# Nanobody substitutions against an AMP-binding enzyme domain

The target is an AMP-binding enzyme C-terminal domain-containing protein.

Target sequence: MTSRKKDLLIINGRNHDPQTVEWAAAEVPGLRKGNVVAFTRPGRTTEEVVIVAELRGGHAATVARQVRGHIQTKLSLPVAEVLLLVPGELPKTSSGKVRRSRTRQHYLEGTLHGGVLQAK

Starting nanobody, numbered sequentially along the chain: EVQLVESGGGLVQAGGSLRLSCAASGSVDDDYIMGWYRQAPGKQRVVVASIFDDGGTYYSNSVKGRFTISRDNAKNTVYLQMNSLKPEDTAVYYCWLRSRNGKIYWGQGTQVTVSS

Predicted complex (target, then binder):
């Protein structure tokens, strides 16, 4: 249960534990702990944070704005995209743990399309 | 809604170049993400390249260094510049767009054939 250096979110030279970001995002009403992943995508000049989560309740646009605002306020961390999915659409292990690396690959390849409720 | 129209496909000799275009029309508002897939005969559709709303890009390993994705937001158009083409690049190329509200749209595809 150790974060490897390659799993860290490195934004503007600062390291962020993806679990810390995922936990903070899960504080927003409408999301559930254990159904949030945080990772990076390539930006034009820098790596950028993306959050993907299953939407449990509330209006998708409102929850996405609340997640972005909450992470910016609590962690001083800009979020390039908050992507909300229909429950059950996040890749998970047989034990139900979300698969961060798999989700990132699907996101980059445009294959998280079947259950998307809100982008940005 | 959003309609996607691909163009620029055709027949080209190995080593040659083609430029694909995908124009989005309809209710295309703000930040959207676009990308290209391809499907070779008898094979599954695979990712080629993606371009994010802020201009960041992602490429599959098979095309990295040879293909360039770019966008013109004024025309709501994404381009795929394909250089150093190989017979293995022969496929139907599909564009897709994910809109701000999360809806995903696909084009009908354009054929690229690379002869040896």
């Amino acid at each position: 249960m150790t974060s490897r250096k390659k799993d860290l979110l490195i934004i503007n030279g600062r390291n962020h534990d993806p679990q810390t970001v995922e936990w903070a995002a899960a504080e927003v009403p409408g999301l559930r702990k254990g159904n949030v992943v945080a990772f990076t995508r390539p930006g034009r000049t820098t790596e950028e944070v993306v959050i993907v989560a299953e939407l449990r309740g509330g209006h998708a646009a409102t929850v996405a704005r609340q997640v972005r605002g909450h992470i910016q306020t609590k962690l001083s961390l800009p979020v390039a995209e908050v992507l909300l999915l229909v429950p059950g659409e996040l890749p998970k292990t047989s034990s139900g743990k979300v698969r961060r690396s798999r989700t990132r690959q699907h996101y980059l390849e445009g294959t998280l399309h079947g259950g998307v409720l809100q982008a940005k | 809604e959003v309609q996607l129209v691909e163009s620029g496909g055709g027949l080209v000799q190995a080593g040659g170049s083609l430029r694909l275009s995908c124009a989005a029309s309809g209710s295309v508002d703000d930040d959207y993400i676009m990308g290209w897939y391809r499907q070779a005969p008898g094979k599954q559709r695979v990712v080629v390249a993606s371009i994010f709303d802020d201009g960041g890009t992602y490429y599959s390993n098979s095309v990295k260094g040879r293909f360039t994705i770019s966008r013109d937001n004024a025309k709501n158009t994404v381009y795929l510049q394909m250089n150093s083409l190989k017979p293995e690049d022969t496929a139907v190329y599909y564009c897709w767009l994910r809109s701000r509200n999360g809806k995903i749209y696909w084009g009908q595809g354009t054929q690229v054939t690379v002869s040896s």

Every structure here is a model, and each effect on binding is a judgment computed from the modelled interface, with nothing measured.

1. The first variant puts alanine in place of Thr57 in the nanobody's CDR2, and it is predicted to bind more tightly than the starting design. Threonine only grazes the target's Pro42, and alanine does the same, so the contacts do not explain the gain. A smaller, unbranched side chain may simply sit more easily at this edge of the interface. The variant becomes the current lead.

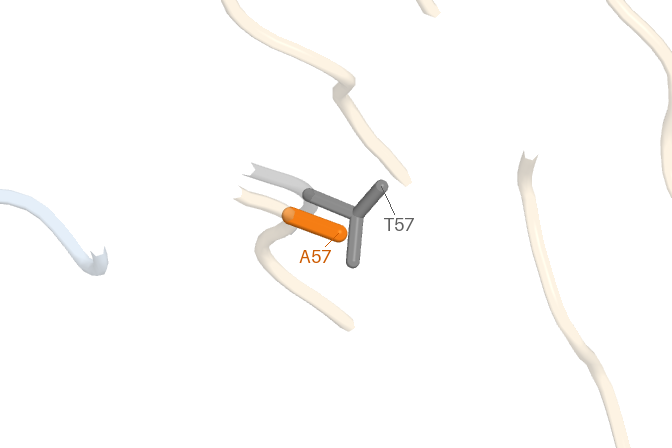
Alanine in place of Thr57, with the old side chain in gray and the new one in orange; target residues, blue in these close-ups, are too distant to appear here. Dashes in these pictures mark polar contacts in a single prediction; some don't hold up in repeat predictions, and the text doesn't count them.

2. Three substitutions come together: arginine in place of Ile33 in CDR1, threonine back in place of Ala57, and tyrosine in place of Gly102 in CDR3. Predicted binding is about the same. Arg33 forms hydrogen bonds to the backbone of the target's Tyr107 and Leu108, and Tyr102 settles against the target's Leu83 and Gly115. Meanwhile the nanobody's Tyr37, Ser50 and Phe52 lose contacts with the target's Glu109, Leu108 and Pro42, respectively. Gains and losses may be cancelling, and the current lead stays.

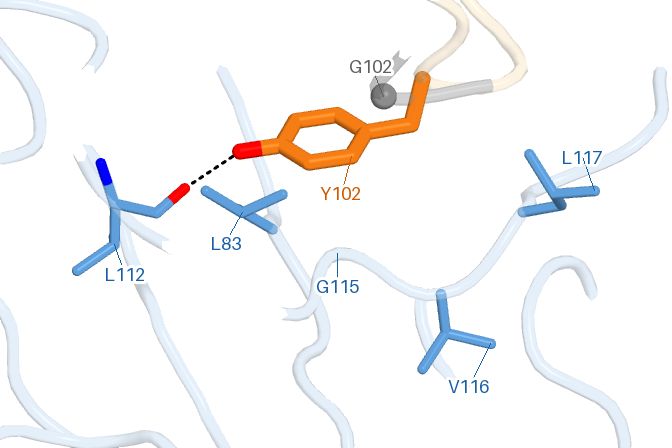
Tyrosine in place of Gly102, with the target's Leu83, Leu112, Gly115, Val116 and Leu117.

3. With arginine in place of Ile33 as the only substitution, predicted affinity increases. Isoleucine makes just glancing contact with the target's Arg41, Glu81 and Tyr107, whereas arginine hydrogen bonds to the backbone of Tyr107 and Leu108. These residues lie near the end of a target helix, where carbonyl oxygens often lack partners, and a long, positively charged hydrogen bond donor suits such a spot. That appears to outweigh the loss of the nanobody's Phe52 contact with Leu108, its Asp54 backbone hydrogen bond to Arg44, and its Ile104 contact with His113. Arg33 joins Ala57 in the current lead.

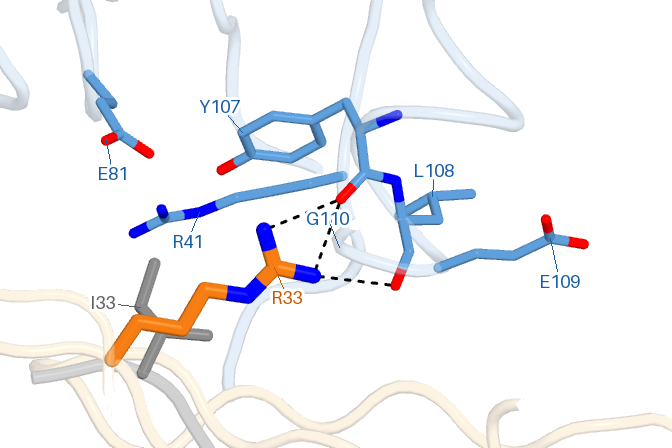
Arginine in place of Ile33, with the target's Arg41, Glu81 and Tyr107 through Gly110.

4. The next variant has threonine in place of Ser50, aspartate in place of Gly55 and tyrosine in place of Trp96. It is predicted to bind far more weakly, and the model finds no reliable way to seat it on the target. In the current lead, Ser50 and Gly55 of CDR2 only brush the target's Leu108 and Arg44, while Trp96 of CDR3 rests on the target's Gly110. Glycine leaves a backbone exposed for a broad ring to cover, so a smaller ring could be costly, but either CDR2 substitution could also be responsible. None is kept.

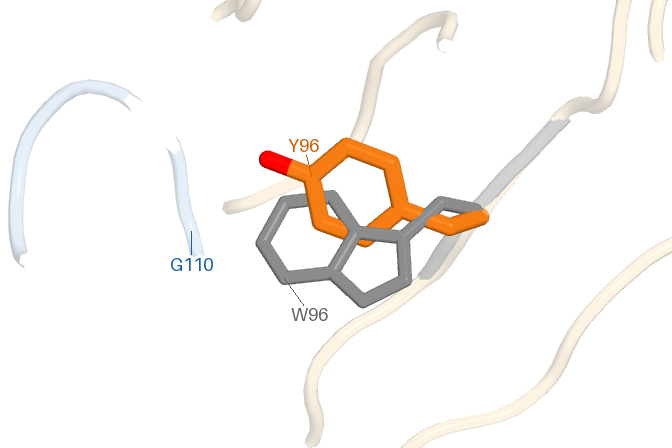
Tyrosine in place of Trp96, overlaid on the current lead's pose, with the target's Gly110.

5. Histidine in place of Asp53, in CDR2, is predicted to diminish binding. The aspartate forms salt bridges with the target's Arg41 and Lys120, while histidine holds no lasting contact with the target. Histidine is mostly uncharged at neutral pH, so the likely cost is the negative charge that complemented those basic side chains. The current lead keeps Asp53.

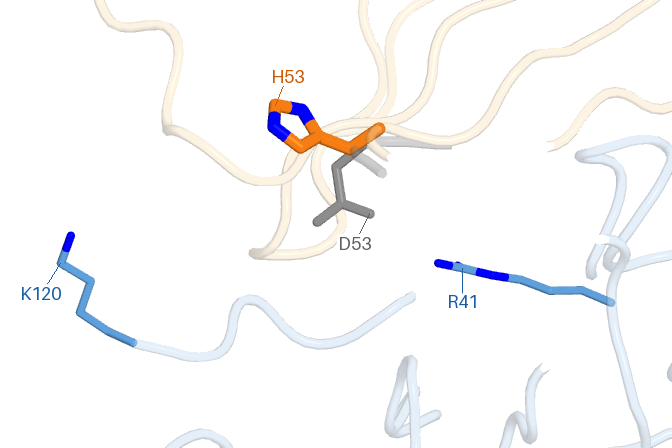
Histidine in place of Asp53, with the target's Arg41 and Lys120.

6. When isoleucine goes in place of Arg98 in CDR3, predicted affinity decreases sharply. Arg98 makes a salt bridge with Glu81 on a target strand, and the variant has no dependable binding pose. Isoleucine is shorter and can offer a carboxylate neither charge nor hydrogen bonds. Since nothing else was substituted, this ion pair looks like an anchor of the interface, and Arg98 stays.

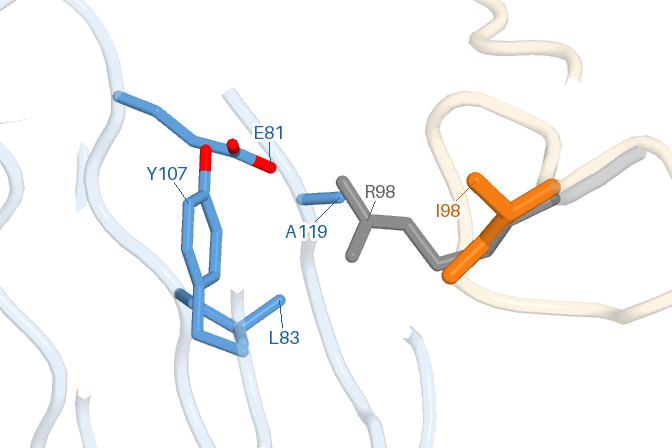
Isoleucine in place of Arg98, overlaid on the current lead's pose, with the target's Glu81, Leu83, Tyr107 and Ala119.

7. A variant with leucine in place of Gly55 is predicted to bind much worse. The glycine has only a slight contact with the target's Arg44, yet with leucine the model cannot place the nanobody with confidence. Lost contact alone hardly accounts for that. Glycine can adopt backbone angles that strain other residues, so the CDR2 turn may depend on it, or there may be no room for a side chain. The substitution is dropped.

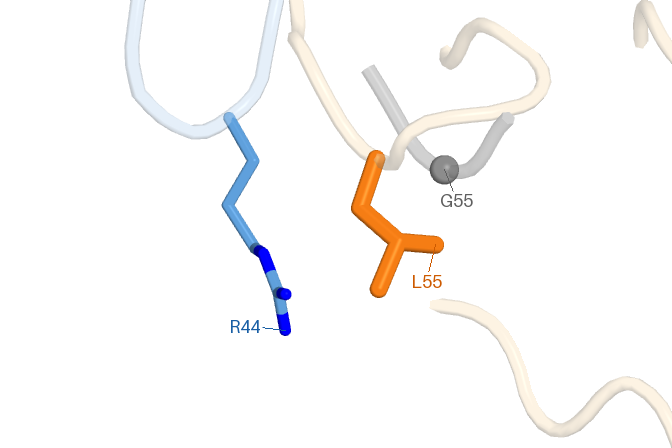
Leucine in place of Gly55, with the target's Arg44.

8. Predicted binding is far weaker with methionine in place of Phe52. In the current lead, this CDR2 ring lies against the target's Arg41, Pro42 and Tyr107, spanning a strand and the helix. The methionine variant has no convincing docked arrangement. Both side chains are hydrophobic, which suggests that the site needs more than a greasy group: a flat, rigid ring can pair with arginine, proline and tyrosine in ways a flexible chain matches poorly. Phe52 is retained.

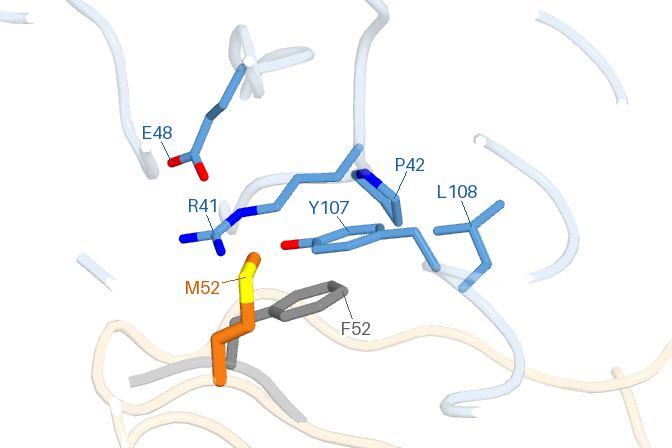
Methionine in place of Phe52, overlaid on the current lead's pose, with the target's Arg41, Pro42, Glu48, Tyr107 and Leu108.

9. Lysine in place of Gly55, histidine in place of Tyr58 and methionine in place of Arg100 are together predicted to diminish binding greatly. No trustworthy pose emerges. In the current lead, Tyr58 of CDR2 hydrogen bonds to the target's Gln105 and leans on Leu108, while Arg100 of CDR3 just skims the target's Gln118 and Ala119. Replacing Gly55 could be enough to explain the result, given variant 7, so little can be concluded about the other two positions. The current lead is unchanged.

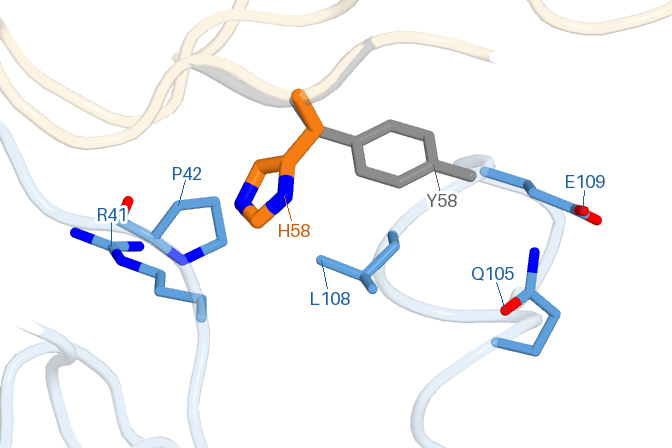
Histidine in place of Tyr58, overlaid on the current lead's pose, with the target's Arg41, Pro42, Gln105, Leu108 and Glu109.

10. This variant combines glutamine in place of Asp31, glutamine in place of Phe52 and isoleucine in place of Tyr58. Its predicted affinity decreases steeply, and its position on the target is uncertain. The substitutions remove the CDR1 aspartate that lies against the target's Lys120, along with the CDR2 rings that cover the target's Arg41, Pro42, Tyr107 and Leu108. Losing Phe52 is a plausible cause after variant 8, though the effects cannot be separated here. All three are set aside.

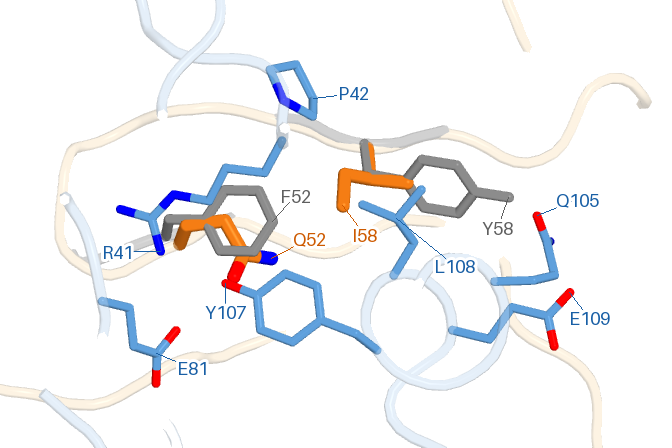
Isoleucine in place of Tyr58 and glutamine in place of Phe52, overlaid on the current lead's pose, with target residues including Arg41, Pro42, Gln105, Tyr107 and Leu108.

11. With tryptophan in place of Ala57, the nanobody is predicted to bind much more weakly. Despite its size, tryptophan only grazes the target's Pro42, as alanine does. The nanobody's Phe52 loses its contact with Pro42, and its Ile104 regains one with the target's His113. These modest shifts do not explain so large a drop, but alanine's advantage over both threonine and tryptophan suggests that bulk here unsettles CDR2. Ala57 remains.

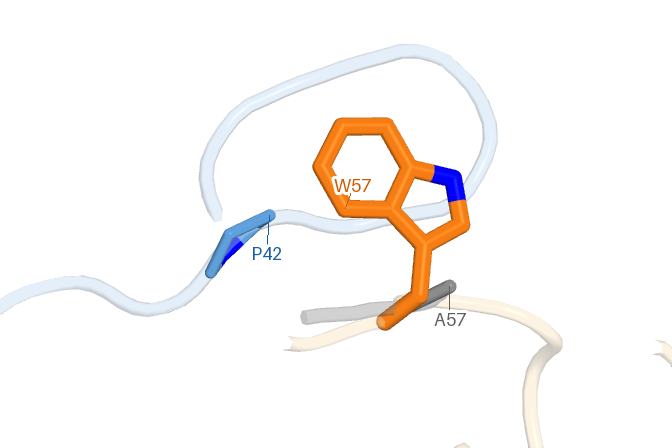
Tryptophan in place of Ala57, with the target's Pro42.

12. Isoleucine in place of Tyr58, now on its own, is predicted to bind worse. Isoleucine keeps the contact with the target's Leu108 and adds one with Pro42, but it has no hydroxyl to hydrogen bond with Gln105. Again the nanobody's Phe52 leaves Pro42 and its Ile104 meets His113. Tyrosine probably suits this spot because it offers both a broad nonpolar face and a polar tip, and it is kept. The drop is smaller than in variant 10, so the other substitutions there likely added to that loss.

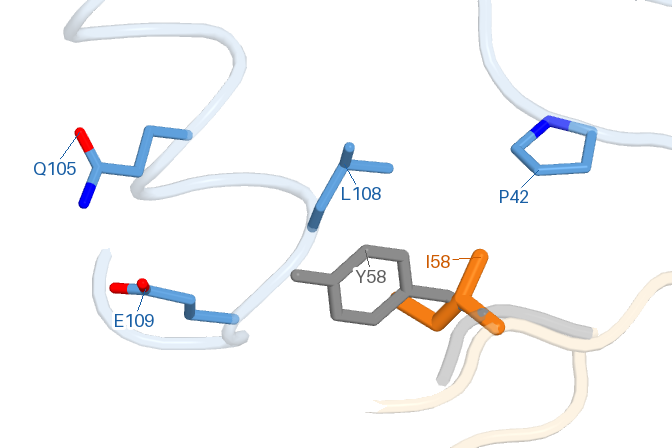
Isoleucine in place of Tyr58, with the target's Pro42, Gln105, Leu108 and Glu109.

13. Tryptophan in place of Gly55, glycine in place of Ala57 and valine in place of Ser99 give far weaker predicted binding. The model settles on no reliable complex. In the current lead, Gly55 and Ala57 lightly touch the target's Arg44 and Pro42, and Ser99 of CDR3 has no consistent target contact. The result fits the earlier variants that put a side chain at position 55, although the other substitutions may contribute. Nothing is carried forward.

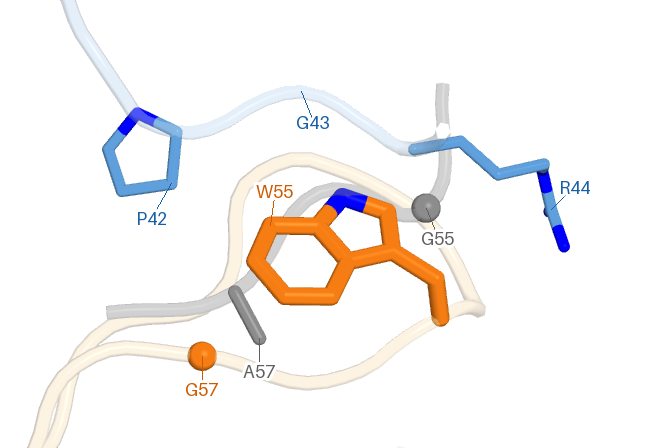
Tryptophan in place of Gly55 and glycine in place of Ala57, with the target's Pro42, Gly43 and Arg44.

14. Asparagine in place of Tyr32, serine in place of Asp54 and tyrosine in place of Gly102 are together predicted to boost binding. Asp54 has a salt bridge with the target's Arg41 but sits close to the like-charged Glu48; neutral serine gives up the bridge and hydrogen bonds to Glu48. Where Gly102 only brushes the target's Val116, tyrosine lies against Glu81, Leu83, His113, Val116 and Ala119 and hydrogen bonds to Glu81. Position 32, in CDR1, makes no stable target contact before or after. Elsewhere in the nanobody, Arg33 gains packing against Leu108, Phe52 slips off Pro42, and Asp53 loses its salt bridges. Relieved repulsion and the newly covered patch are both plausible reasons for the gain, but neither is isolated, and Tyr102 was also part of the level result in variant 2. This becomes the current lead.

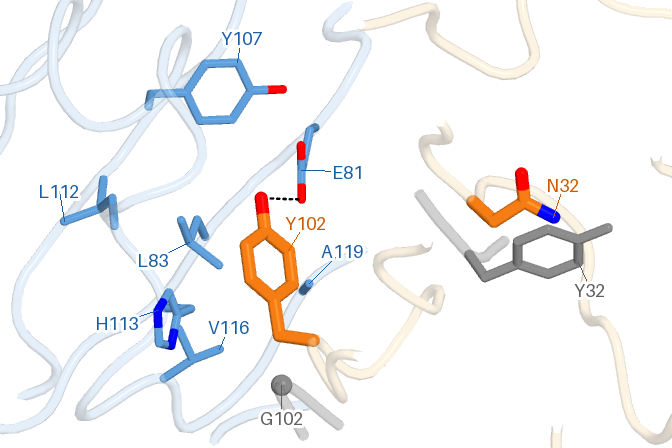
Tyrosine in place of Gly102 and asparagine in place of Tyr32, with target residues including Glu81, Leu83, His113, Val116 and Ala119.

15. The following variant carries aspartate in place of Ser50, leucine in place of Gly56 and serine in place of Ile104, and it is predicted to bind far worse. It has no credible pose. In the current lead, Ser50 lies just at the target's Leu108, Gly56 skirts the target's Pro42, Gly43 and Arg44, and Ile104 of CDR3 rests against the target's His113. Burying a charge, crowding the CDR2 turn or removing a nonpolar contact could each be the cause. None of the substitutions is adopted.

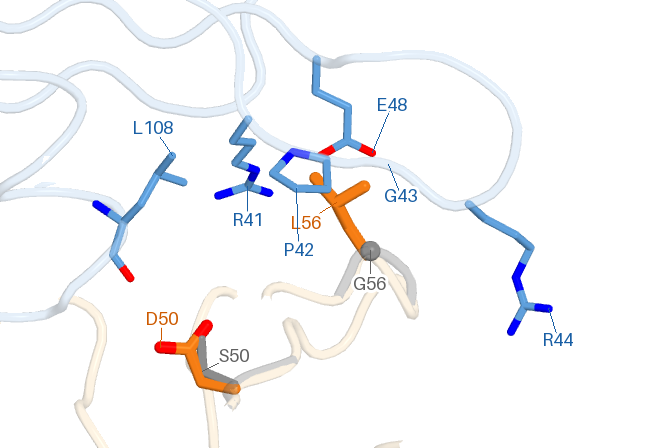
Leucine in place of Gly56 and aspartate in place of Ser50, overlaid on the current lead's pose, with the target's Arg41 through Arg44, Glu48 and Leu108.

16. With isoleucine in place of Asp31, glutamate in place of Asp53 and asparagine in place of Lys103, predicted binding is stronger. Asp53 has no steady target contact in the current lead, whereas glutamate, longer by one methylene, forms a salt bridge with the target's Arg41. Positions 31 and 103 hold no lasting contact before or after. Around the target's Glu81, the nanobody's Asn32 gains a hydrogen bond while Tyr102 loses its hydrogen bond and packing there; Arg33 also stops packing against Leu108. The restored ion pair is an appealing explanation, though the credit belongs to the set. All three enter the current lead.

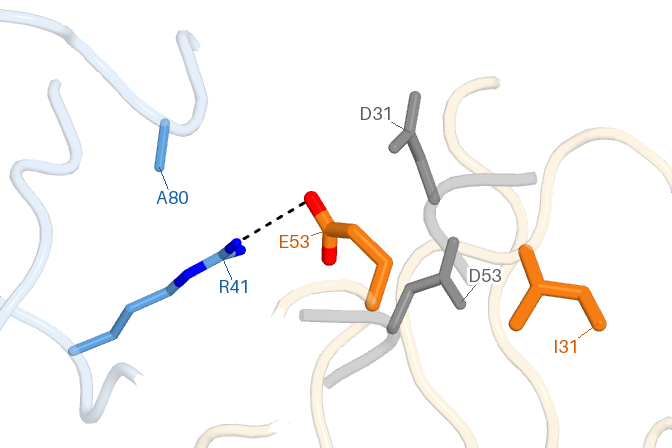
Glutamate in place of Asp53 and isoleucine in place of Asp31, with the target's Arg41 and Ala80.

17. For arginine in place of Glu53, predicted affinity decreases. The salt bridge with the target's Arg41 disappears, and the new arginine finds no stable partner. The nanobody's Asn32 also loses its hydrogen bond to Glu81. Arg33 and Phe52 regain packing against the target's Leu108 and Pro42, and Tyr102 hydrogen bonds to the backbone of the target's Val82, but these evidently do not compensate. As with histidine in variant 5, the result suggests that position 53 is best kept acidic beside Arg41. Glu53 stays.

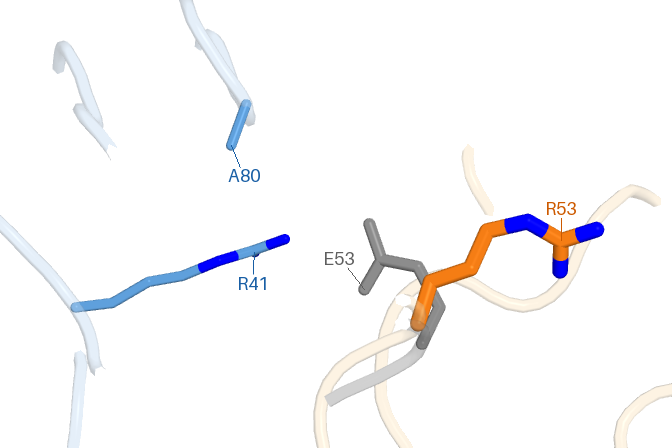
Arginine in place of Glu53, with the target's Arg41 and Ala80.

The best design overall is variant 16, which is predicted to bind far more tightly than the starting nanobody and has a confidently modelled interface. It differs from the start by Ile31, Asn32, Arg33, Glu53, Ser54, Ala57, Tyr102 and Asn103.

Final sequence: EVQLVESGGGLVQAGGSLRLSCAASGSVDDINRMGWYRQAPGKQRVVVASIFESGGAYYSNSVKGRFTISRDNAKNTVYLQMNSLKPEDTAVYYCWLRSRNYNIYWGQGTQVTVSS

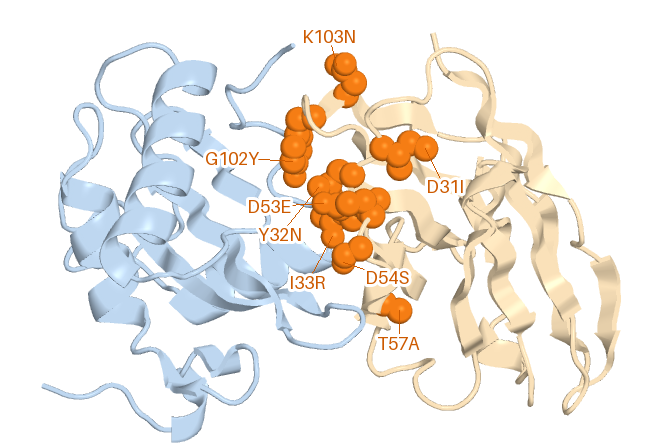
The whole final complex, with the target in pale blue, the nanobody in pale orange and side chains that differ from the start as orange spheres.

For this target, the predictions favor a nanobody that answers each charged side chain with a suitable partner. That means arginine at position 98 for the target's Glu81, and an acid at 53 that can reach the target's Arg41. The best design also offers neutral hydrogen bond donors to the target's acids, with Asn32 at Glu81 and Ser54 at Glu48, though neither was tested alone.

Around the target's helix, the predictions favor arginine at 33 to bond with the backbone, phenylalanine at 52 against Arg41 and Tyr107, and tyrosine at 58 against Leu108. The nanobody's framework residues Tyr37 and Val47, never varied, meet the target's Glu109. From CDR3, Tyr102 covers the target's Leu83, His113 and Val116, and Ile104 also rests on His113, although their individual worth is less certain.

The predictions argue against removing the arginine at 98, putting a flexible or aliphatic side chain in place of the rings at 52 and 58, or giving up the acid at 53. They also favor keeping the CDR2 turn compact, with glycine at 55 and alanine at 57: these residues hardly touch the target, yet enlarging either is predicted to diminish binding, in several cases severely.